Target sequence, lactoylglutathione lyase from Pyramidobacter: MIKNIEKVSFFLLFHEGGWLLMYSMAHVGIRVQDLHRSLRFYVDALGGTKDKEFKMPSGSHLVFVRFADFSVELICKPGDERVPGRNHLAISVPSMEDALRRLSGCGFAAGPVGPMGDHARNCFLSGPDGEIIELCEGSL

Starting binder sequence, an antibody Fv: VH: EVTLKESGPALVKPTQTLTLTCTFSGFSPTTKYPGFGWIRQPPGKALEWLANIVDDEIISYNPSLKNRLTISKDTSKNQVVLTMTNMDPVDTATYYCARYYGQYFDVWGQGTMVTVSS VL: DIQMTQSPSSLSASVGDRVTITCLASEDILFFLAWYQQKPGKAPKLLIYAADDLQSGVPSRFSGSGSGTDYTLTISSLQPEDFATYYCQQSFALPLTFGGGTKVEIK

In silico complex, binder last:
Amino acid sequence: MIKNIEKVSFFLLFHEGGWLLMYSMAHVGIRVQDLHRSLRFYVDALGGTKDKEFKMPSGSHLVFVRFADFSVELICKPGDERVPGRNHLAISVPSMEDALRRLSGCGFAAGPVGPMGDHARNCFLSGPDGEIIELCEGSL
Amino acid sequence: EVTLKESGPALVKPTQTLTLTCTFSGFSPTTKYPGFGWIRQPPGKALEWLANIVDDEIISYNPSLKNRLTISKDTSKNQVVLTMTNMDPVDTATYYCARYYGQYFDVWGQGTMVTVSS
Amino acid sequence: DIQMTQSPSSLSASVGDRVTITCLASEDILFFLAWYQQKPGKAPKLLIYAADDLQSGVPSRFSGSGSGTDYTLTISSLQPEDFATYYCQQSFALPLTFGGGTKVEIK
């Protein structure tokens, strides 16, 4: 378990001197090798909604998947190599049992569920391209 | 301050059902999702994970033993119970209860030795 | 199932020696690795979690390292109380699996 992993967050702009209360999480960019496979995971298994889609002149294909109040940006460029890092995306779920059942029904497996703090439980899983996903129920 | 203590029979005959009880204490009253696991160790051999339970509802079993294991929690008695059917001499081991927290077993009971023989 | 292979299976060392124990996972376990110490007749004790984080109360001579499939436990200066068997364990995927153990003996 990456017990000391902090939440992954994206910031559009930092200003020197610390955090500004005015900035907010916009999206998480994740490089993927197969958009169809990733959409099956993020939309069908995790319940996101496919939103904006862009095809760049560079050959990159960008698809945004919207959740309640954040988005995941899937970035696919054919032939692009990627080395997974220690970063992870944490997604809050209303019911761990329902989330696990949906994952299994779509052919995905999660790691072991464990308590985190007094009021939360979580598990981790690998997305189709090795990205680290944490599912959380409850509050820390 | 969390403590765990295993109890159960020291000797079991082949084909019988083993029932082990883990009595726990020291959890904060505010703990919503207490997590527990059972691990066994045959004499002189490595540790083997058997089962986990988180808050009575999320249960995982070692698939090599899946049809033989049942884990449950009795909240009124502060106990986690493991049942293992159709015992065989190869199941002779020390059985441990442990707290599962942060994806690891951070507090262990002392263990209870179970011998399976005629 | 993710297989965990420890090496060596046993070693002999003297007090003060630097001891290194390795653990190889059959798949990437993304730092979901623990190290446990077990003395004869006793329950295992968690030493290191998340590959390189030291559990509270564990002496600083113990350290963990590694990534991907390859992980290492190091004891920088072996003490008399460190003669024990050491186990690695992955918690990335079910079933949870342990390594075969490394017995550290006095030379």
């Amino acid at each position: 378990m990456i017990k000391n992993i902090e939440k992954v967050s994206f910031f559009l702009l930092f200003h020197e001197g610390g955090w500004l209360l005015m900035y907010s999480m916009a999206h998480v960019g994740i490089r993927v090798q197969d958009l169809h496979r990733s959409l099956r995971f993020y939309v069908d298994a995790l319940g996101g909604t496919k939103d904006k889609e862009f095809k760049m002149p560079s050959g990159s294909h960008l698809v945004f998947v919207r959740f309640a109040d954040f988005s995941v940006e899937l970035i696919c460029k054919p032939g692009d190599e990627r080395v997974p890092g220690r970063n992870h995306l944490a997604i809050s779920v209303p019911s761990m049992e329902d989330a696990l059942r949906r994952l299994s029904g779509c052919g995905f497996a999660a790691g072991p569920v464990g308590p985190m703090g007094d009021h939360a439980r979580n598990c981790f899983l690998s997305g189709p391209d090795g990205e680290i996903i944490e599912l959380c129920e409850g509050s820390l | 301050e969390v403590t765990l203590k295993e109890s159960g029979p020291a000797l079991v005959k082949p084909t019988q059902t083993l029932t082990l009880t883990c009595t726990f204490s020291g959890f904060s009253p505010t703990t919503k999702y207490p997590g527990f696991g059972w691990i066994r160790q045959p004499p002189g051999k490595a540790l083997e994970w058997l089962a986990n339970i988180v808050d009575d509802e999320i249960i995982s079993y070692n698939p090599s033993l899946k049809n033989r294991l049942t884990i449950s929690k009795d909240t009124s008695k502060n106990q986690v119970v493991l049942t293992m059917t159709n015992m065989d001499p190869v199941d002779t081991a020390t059985y441990y209860c442990a707290r599962y927290y942060g994806q690891y077993f951070d507090v262990w009971g002392q263990g209870t030795m179970v011998t399976v023989s005629s | 199932d993710i297989q965990m292979t420890q090496s060596p299976s046993s070693l002999s060392a003297s007090v003060g020696d630097r001891v290194t124990i390795t653990c190889l996972a059959s798949e990437d376990i993304l730092f979901f690795l623990a190290w446990y110490q077990q003395k004869p007749g006793k329950a295992p004790k968690l030493l290191i979690y998340a590959a390189d984080d030291l559990q509270s109360g564990v002496p600083s001579r113990f350290s963990g390292s590694g990534s991907g499939t390859d992980y290492t436990l190091t004891i920088s200066s072996l003490q008399p109380e460190d003669f024990a068997t050491y186990y690695c364990q992955q918690s990335f995927a079910l079933p949870l699996t342990f390594g075969g153990g490394t017995k550290v003996e006095i030379k």

The site centred on target residues Pro112 to Ser126, a stretch of strands and loops flanked by Met96 and Glu97 near the heavy chain and by Arg86 and Ile132 near the light chain. Numbering is sequential along each chain shown. All structures and binding effects were computed rather than measured. Each candidate was built on the best design so far, called the baseline, and compared with it.

Carrying light-chain L30Y, the modelled complex appeared more stable than the starting one. In CDR-L1, leucine had touched only target Ile132, whereas tyrosine also reached Ser126 and Gly130. The larger ring probably covered this strand surface better, and a salt bridge also formed between light-chain Asp52 and target Arg86. This candidate became the baseline.

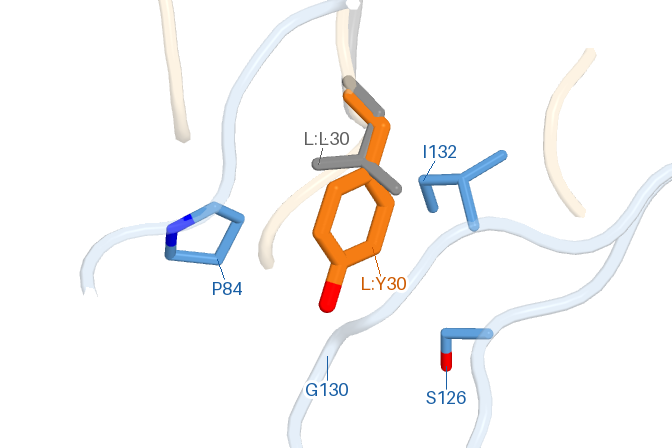
Light-chain L30Y, with the old side chain in gray, the new one in orange, and target Pro84, Ser126, Gly130 and Ile132 in blue. Throughout, dashed lines are the polar contacts of just the one model drawn; the text counts only contacts that most of the models share.

The binder was next changed by heavy-chain I58M and light-chain L96Y, and predicted binding was severely impaired. Methionine in CDR-H2 kept isoleucine's target partners, Met96, Glu97, Val113 and Arg121, and tyrosine in CDR-L3 still lay against target Pro112. However, heavy-chain Gly102 lost its backbone hydrogen bond to target Pro115, and heavy-chain Glu57 its salt bridge to Arg121. Either edit may have displaced neighbouring loops, and neither was kept.

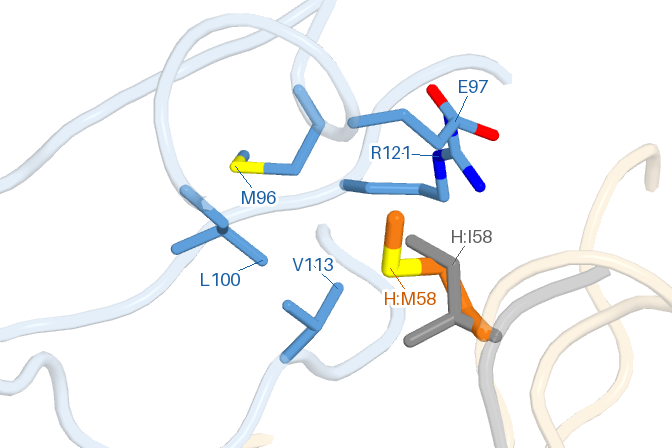
Heavy-chain I58M beside target Met96, Glu97, Leu100, Val113 and Arg121.

When the candidate with light-chain F31Y and A50Q was set against the baseline, its computed binding was about the same. The ring at position 31 still rested on target Arg86, and position 50 kept its backbone hydrogen bond with that residue, an interaction that need not depend on the binder's side chain. New light-chain contacts with target Lys77 and Ser58 brought no net benefit, and the baseline stood.

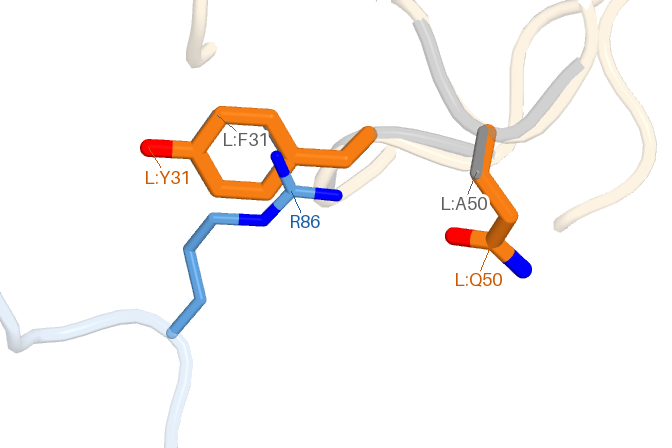
Light-chain F31Y and A50Q beside target Arg86.

With heavy-chain Y101F and Q103Y, the complex was predicted to be far less stable than the baseline. Removing the hydroxyl at CDR-H3 position 101 cost a hydrogen bond to the backbone of target Gly117, and the ring now only grazed that residue and Pro115. Tyr103, like the glutamine before it, bonded to target Asn122 and touched Phe124, but several light-chain contacts disappeared. This pair alone could not show which edit was responsible, and both were dropped.

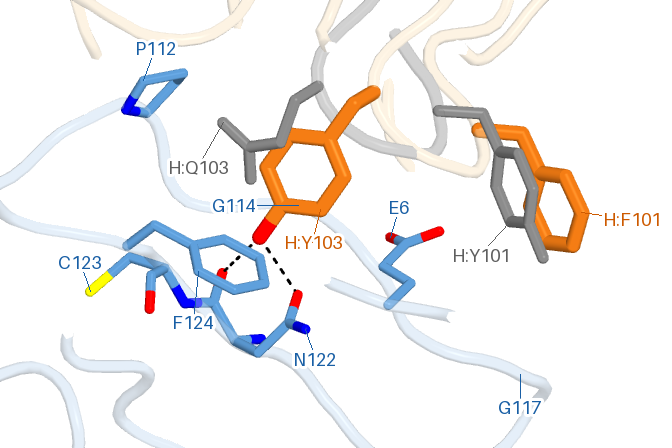
Heavy-chain Y101F and Q103Y near target Pro112, Gly117, Asn122 and Phe124.

Heavy-chain Q103Y was then combined with light-chain A93V, and a large loss of predicted binding followed. Light-chain position 93 remained at the fringe of target Pro112. Tyr103 again bonded to target Asn122, but heavy-chain Tyr100, Tyr101 and Gly102 each lost an interaction, suggesting that the bulky ring disturbed CDR-H3. The baseline was retained.

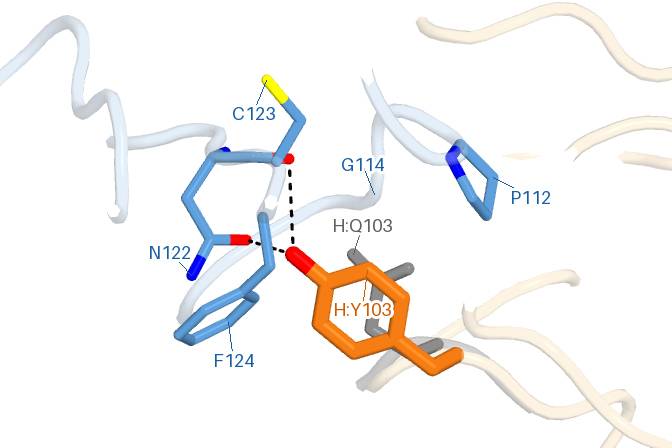
Heavy-chain Q103Y among target Pro112, Gly114, Asn122, Cys123 and Phe124.

Compared with the baseline, the candidate bearing heavy-chain Y100W and light-chain Y30W was indistinguishable in predicted binding. Trp100 stayed on target Pro112 and traded contact with Gly114 for a hydrogen bond to the Val113 backbone. Trp30 stayed on target Ile132 and exchanged Ser126 and Gly130 for Arg86. Gains and losses may have cancelled, and neither edit was carried forward.

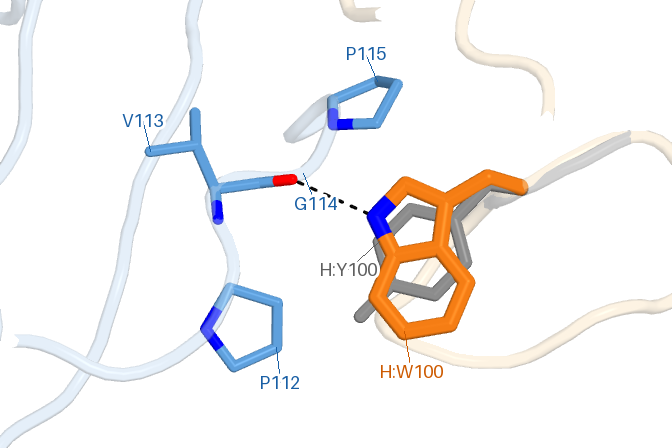
Heavy-chain Y100W along target Pro112, Val113, Gly114 and Pro115.

Carrying light-chain F31W and S91A, the modelled complex appeared more stable than the baseline. Phenylalanine had contacted only target Arg86, while the broader indole spanned Arg86 and Ile132. Position 91 merely brushed target Pro112 before and after. The added packing made tryptophan the likelier contributor, although it was not tested alone. Both edits entered the baseline.

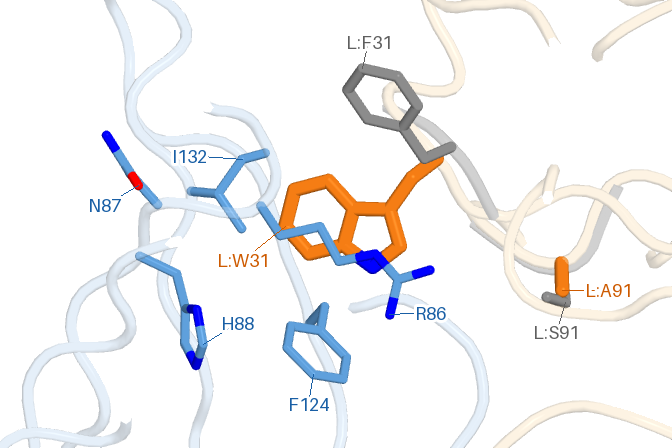
Light-chain F31W and S91A with target Arg86, Asn87, His88, Phe124 and Ile132.

The binder then received heavy-chain E57D and Y100I, and predicted binding was enhanced. The shorter acid at position 57 preserved the salt bridge to target Arg121 and still lay near the like charge of Glu97. Ile100 settled against target Pro115, where tyrosine had lain on Pro112 and Gly114, and heavy-chain Gln103 gained packing against Pro112. A compact hydrophobic side chain plausibly suited the proline ring, but the two effects were not separated. Both edits were kept.

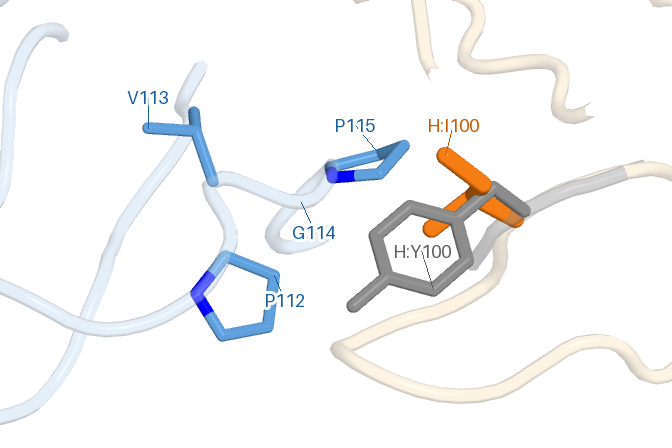
Heavy-chain Y100I along target Pro112, Val113, Gly114 and Pro115.

The candidate with heavy-chain D55G and D57E was set against this baseline, and its computed binding was essentially equal. Position 55 made only glancing contact with target Arg121 in either form, and glutamate at 57 formed the same salt bridge as aspartate. The length of the acid thus seemed to matter little, which pointed indirectly to Y100I as the source of the preceding gain. The baseline was unchanged.

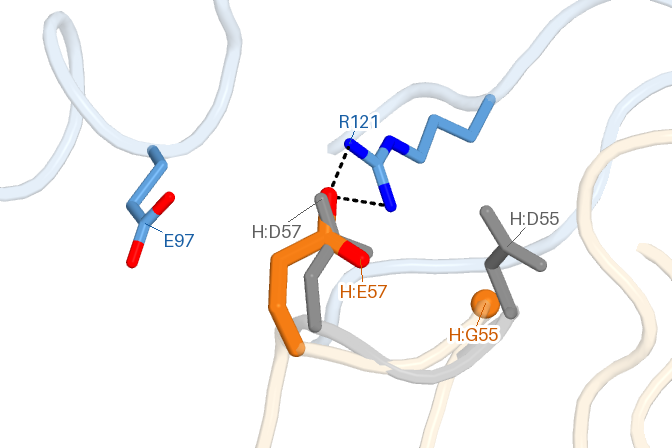
Heavy-chain D55G and D57E beside target Glu97 and Arg121.

With heavy-chain T31N and D57S, the modelled complex appeared as stable as the baseline. Asparagine in CDR-H1 made fuller contact with target Asp118 than threonine had. Ser57 gave up the salt bridge but hydrogen-bonded to both target Glu97 and Arg121. Between opposite charges, a neutral polar residue may have shed about as much repulsion as attraction. Neither edit was adopted.

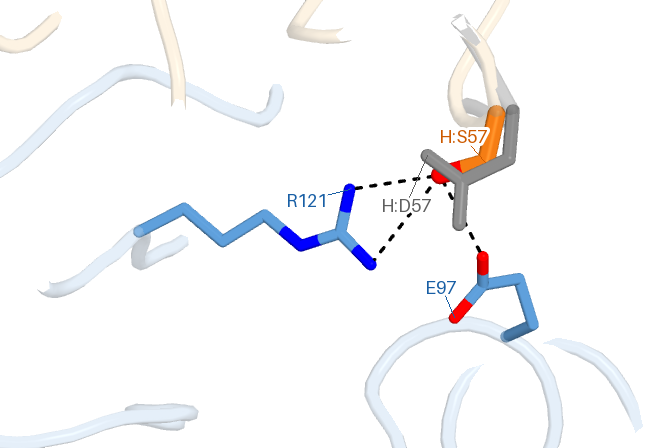
Heavy-chain D57S beside target Glu97 and Arg121.

The binder was altered by heavy-chain I100D and light-chain A93S, with impaired binding as the predicted result. Aspartate scarcely reached target Val113, Gly114 and Pro115, so isoleucine's packing on the proline was lost. Light-chain position 93 stayed marginal to the interface. The likelier cause was a charge, costly to strip of water, placed against a largely nonpolar surface. Both edits were discarded.

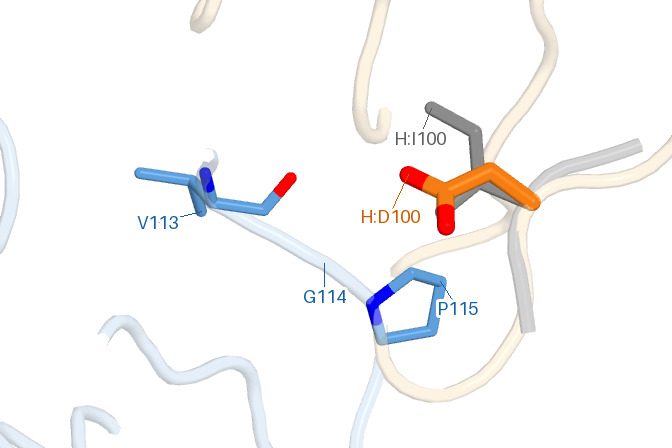
Heavy-chain I100D near target Val113, Gly114 and Pro115.

Against the baseline, the candidate with heavy-chain Y33M and light-chain W31L was computed to bind less well. Methionine retained tyrosine's contacts with target His119, Ala120 and Arg121. Leucine, however, found no lasting partner where tryptophan had by now covered target Val83, Gly85, Arg86 and Ile132. This supported the value of a broad ring at light-chain position 31, though a cost from Y33M could not be excluded. The baseline held.

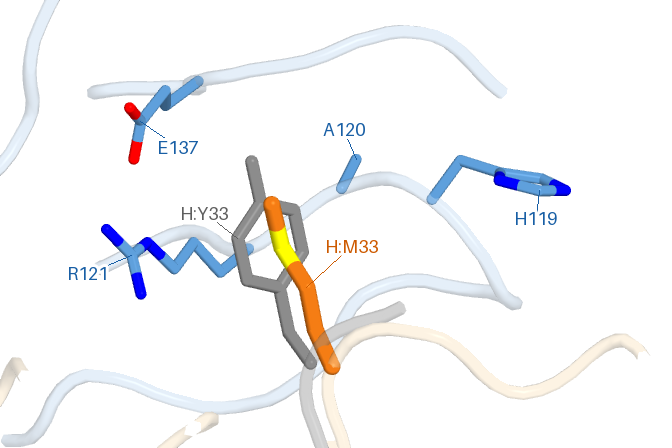
Heavy-chain Y33M beside target His119, Ala120, Arg121 and Glu137.

Carrying heavy-chain Y33E and Q103Y, the predicted complex appeared much less stable than the baseline. Glutamate let go of target His119, Ala120 and Arg121 despite the arginine's opposite charge, and heavy-chain Thr30 and Lys32 lost their hydrogen bonds to target Asp118. Tyr103 spread onto target Val113 and Gly114, while heavy-chain Ile100 left Pro115. Both CDR-H1 and CDR-H3 seemed disturbed, and the candidate was set aside.

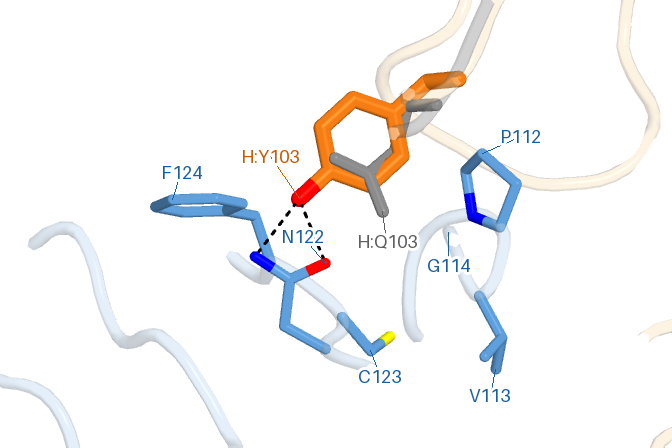
Heavy-chain Q103Y with target Pro112 to Gly114 and Asn122 to Phe124.

The binder was changed by heavy-chain Q103Y alone, and predicted binding fell sharply. Tyrosine touched more of the target than glutamine had and still bonded to the Asn122 side chain, but it lost the bond to that residue's backbone. Heavy-chain Gly102 also lost its backbone bond to target Pro115, and light-chain Tyr30 and Trp31 lost some packing. The ring probably made room for itself at its neighbours' expense. This edit was rejected, and it could by itself have accounted for the large losses in the other candidates that contained it.

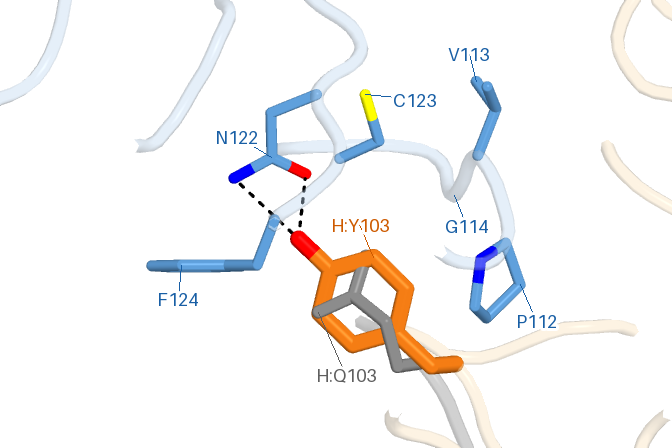
Heavy-chain Q103Y among target Pro112, Val113, Gly114, Asn122, Cys123 and Phe124.

The best design overall carried light-chain L30Y, F31W and S91A with heavy-chain E57D and Y100I. It was predicted to bind far better than the start, and its interface was modelled with confidence.

Final binder sequence: VH: EVTLKESGPALVKPTQTLTLTCTFSGFSPTTKYPGFGWIRQPPGKALEWLANIVDDDIISYNPSLKNRLTISKDTSKNQVVLTMTNMDPVDTATYYCARIYGQYFDVWGQGTMVTVSS VL: DIQMTQSPSSLSASVGDRVTITCLASEDIYWFLAWYQQKPGKAPKLLIYAADDLQSGVPSRFSGSGSGTDYTLTISSLQPEDFATYYCQQAFALPLTFGGGTKVEIK

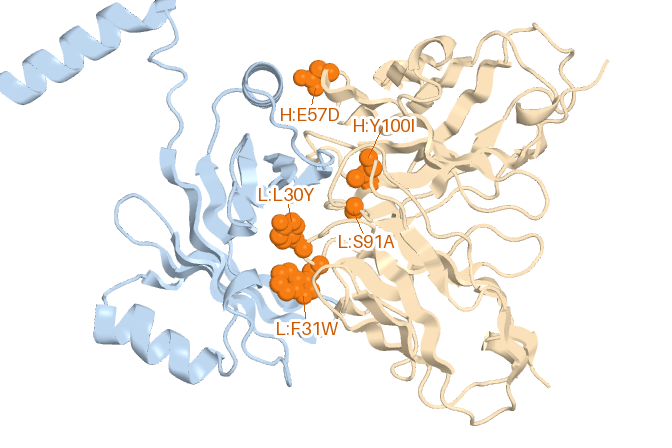
The whole final complex, with the target in pale blue, the binder in pale orange and the side chains that differ from the start as orange spheres.

For this target, the predictions favoured large aromatic residues in CDR-L1, with light-chain Tyr30 over target Ser126, Gly130 and Ile132, and Trp31 across Arg86 and Ile132. In CDR-H3 they favoured a more compact fit: hydrophobic heavy-chain Ile100 against target Pro115, Gly102 bonded to the same proline's backbone, and slender, polar Gln103 bonded to Asn122. Heavy-chain Tyr33 and Ile58 supplied packing around target Arg121, as light-chain Leu94 and Leu96 did at Pro112. Heavy-chain position 57 appeared to tolerate either acid or serine.

The clearest thing to avoid was tyrosine at heavy-chain position 103. Paired edits also argued, less firmly, against acids at heavy-chain positions 33 and 100, leucine at light-chain position 31, and heavy-chain I58M together with light-chain L96Y. Overall, the predictions favoured broader packing by the light chain that left the CDR-H3 hydrogen bonds to target Pro115 and Asn122 in place.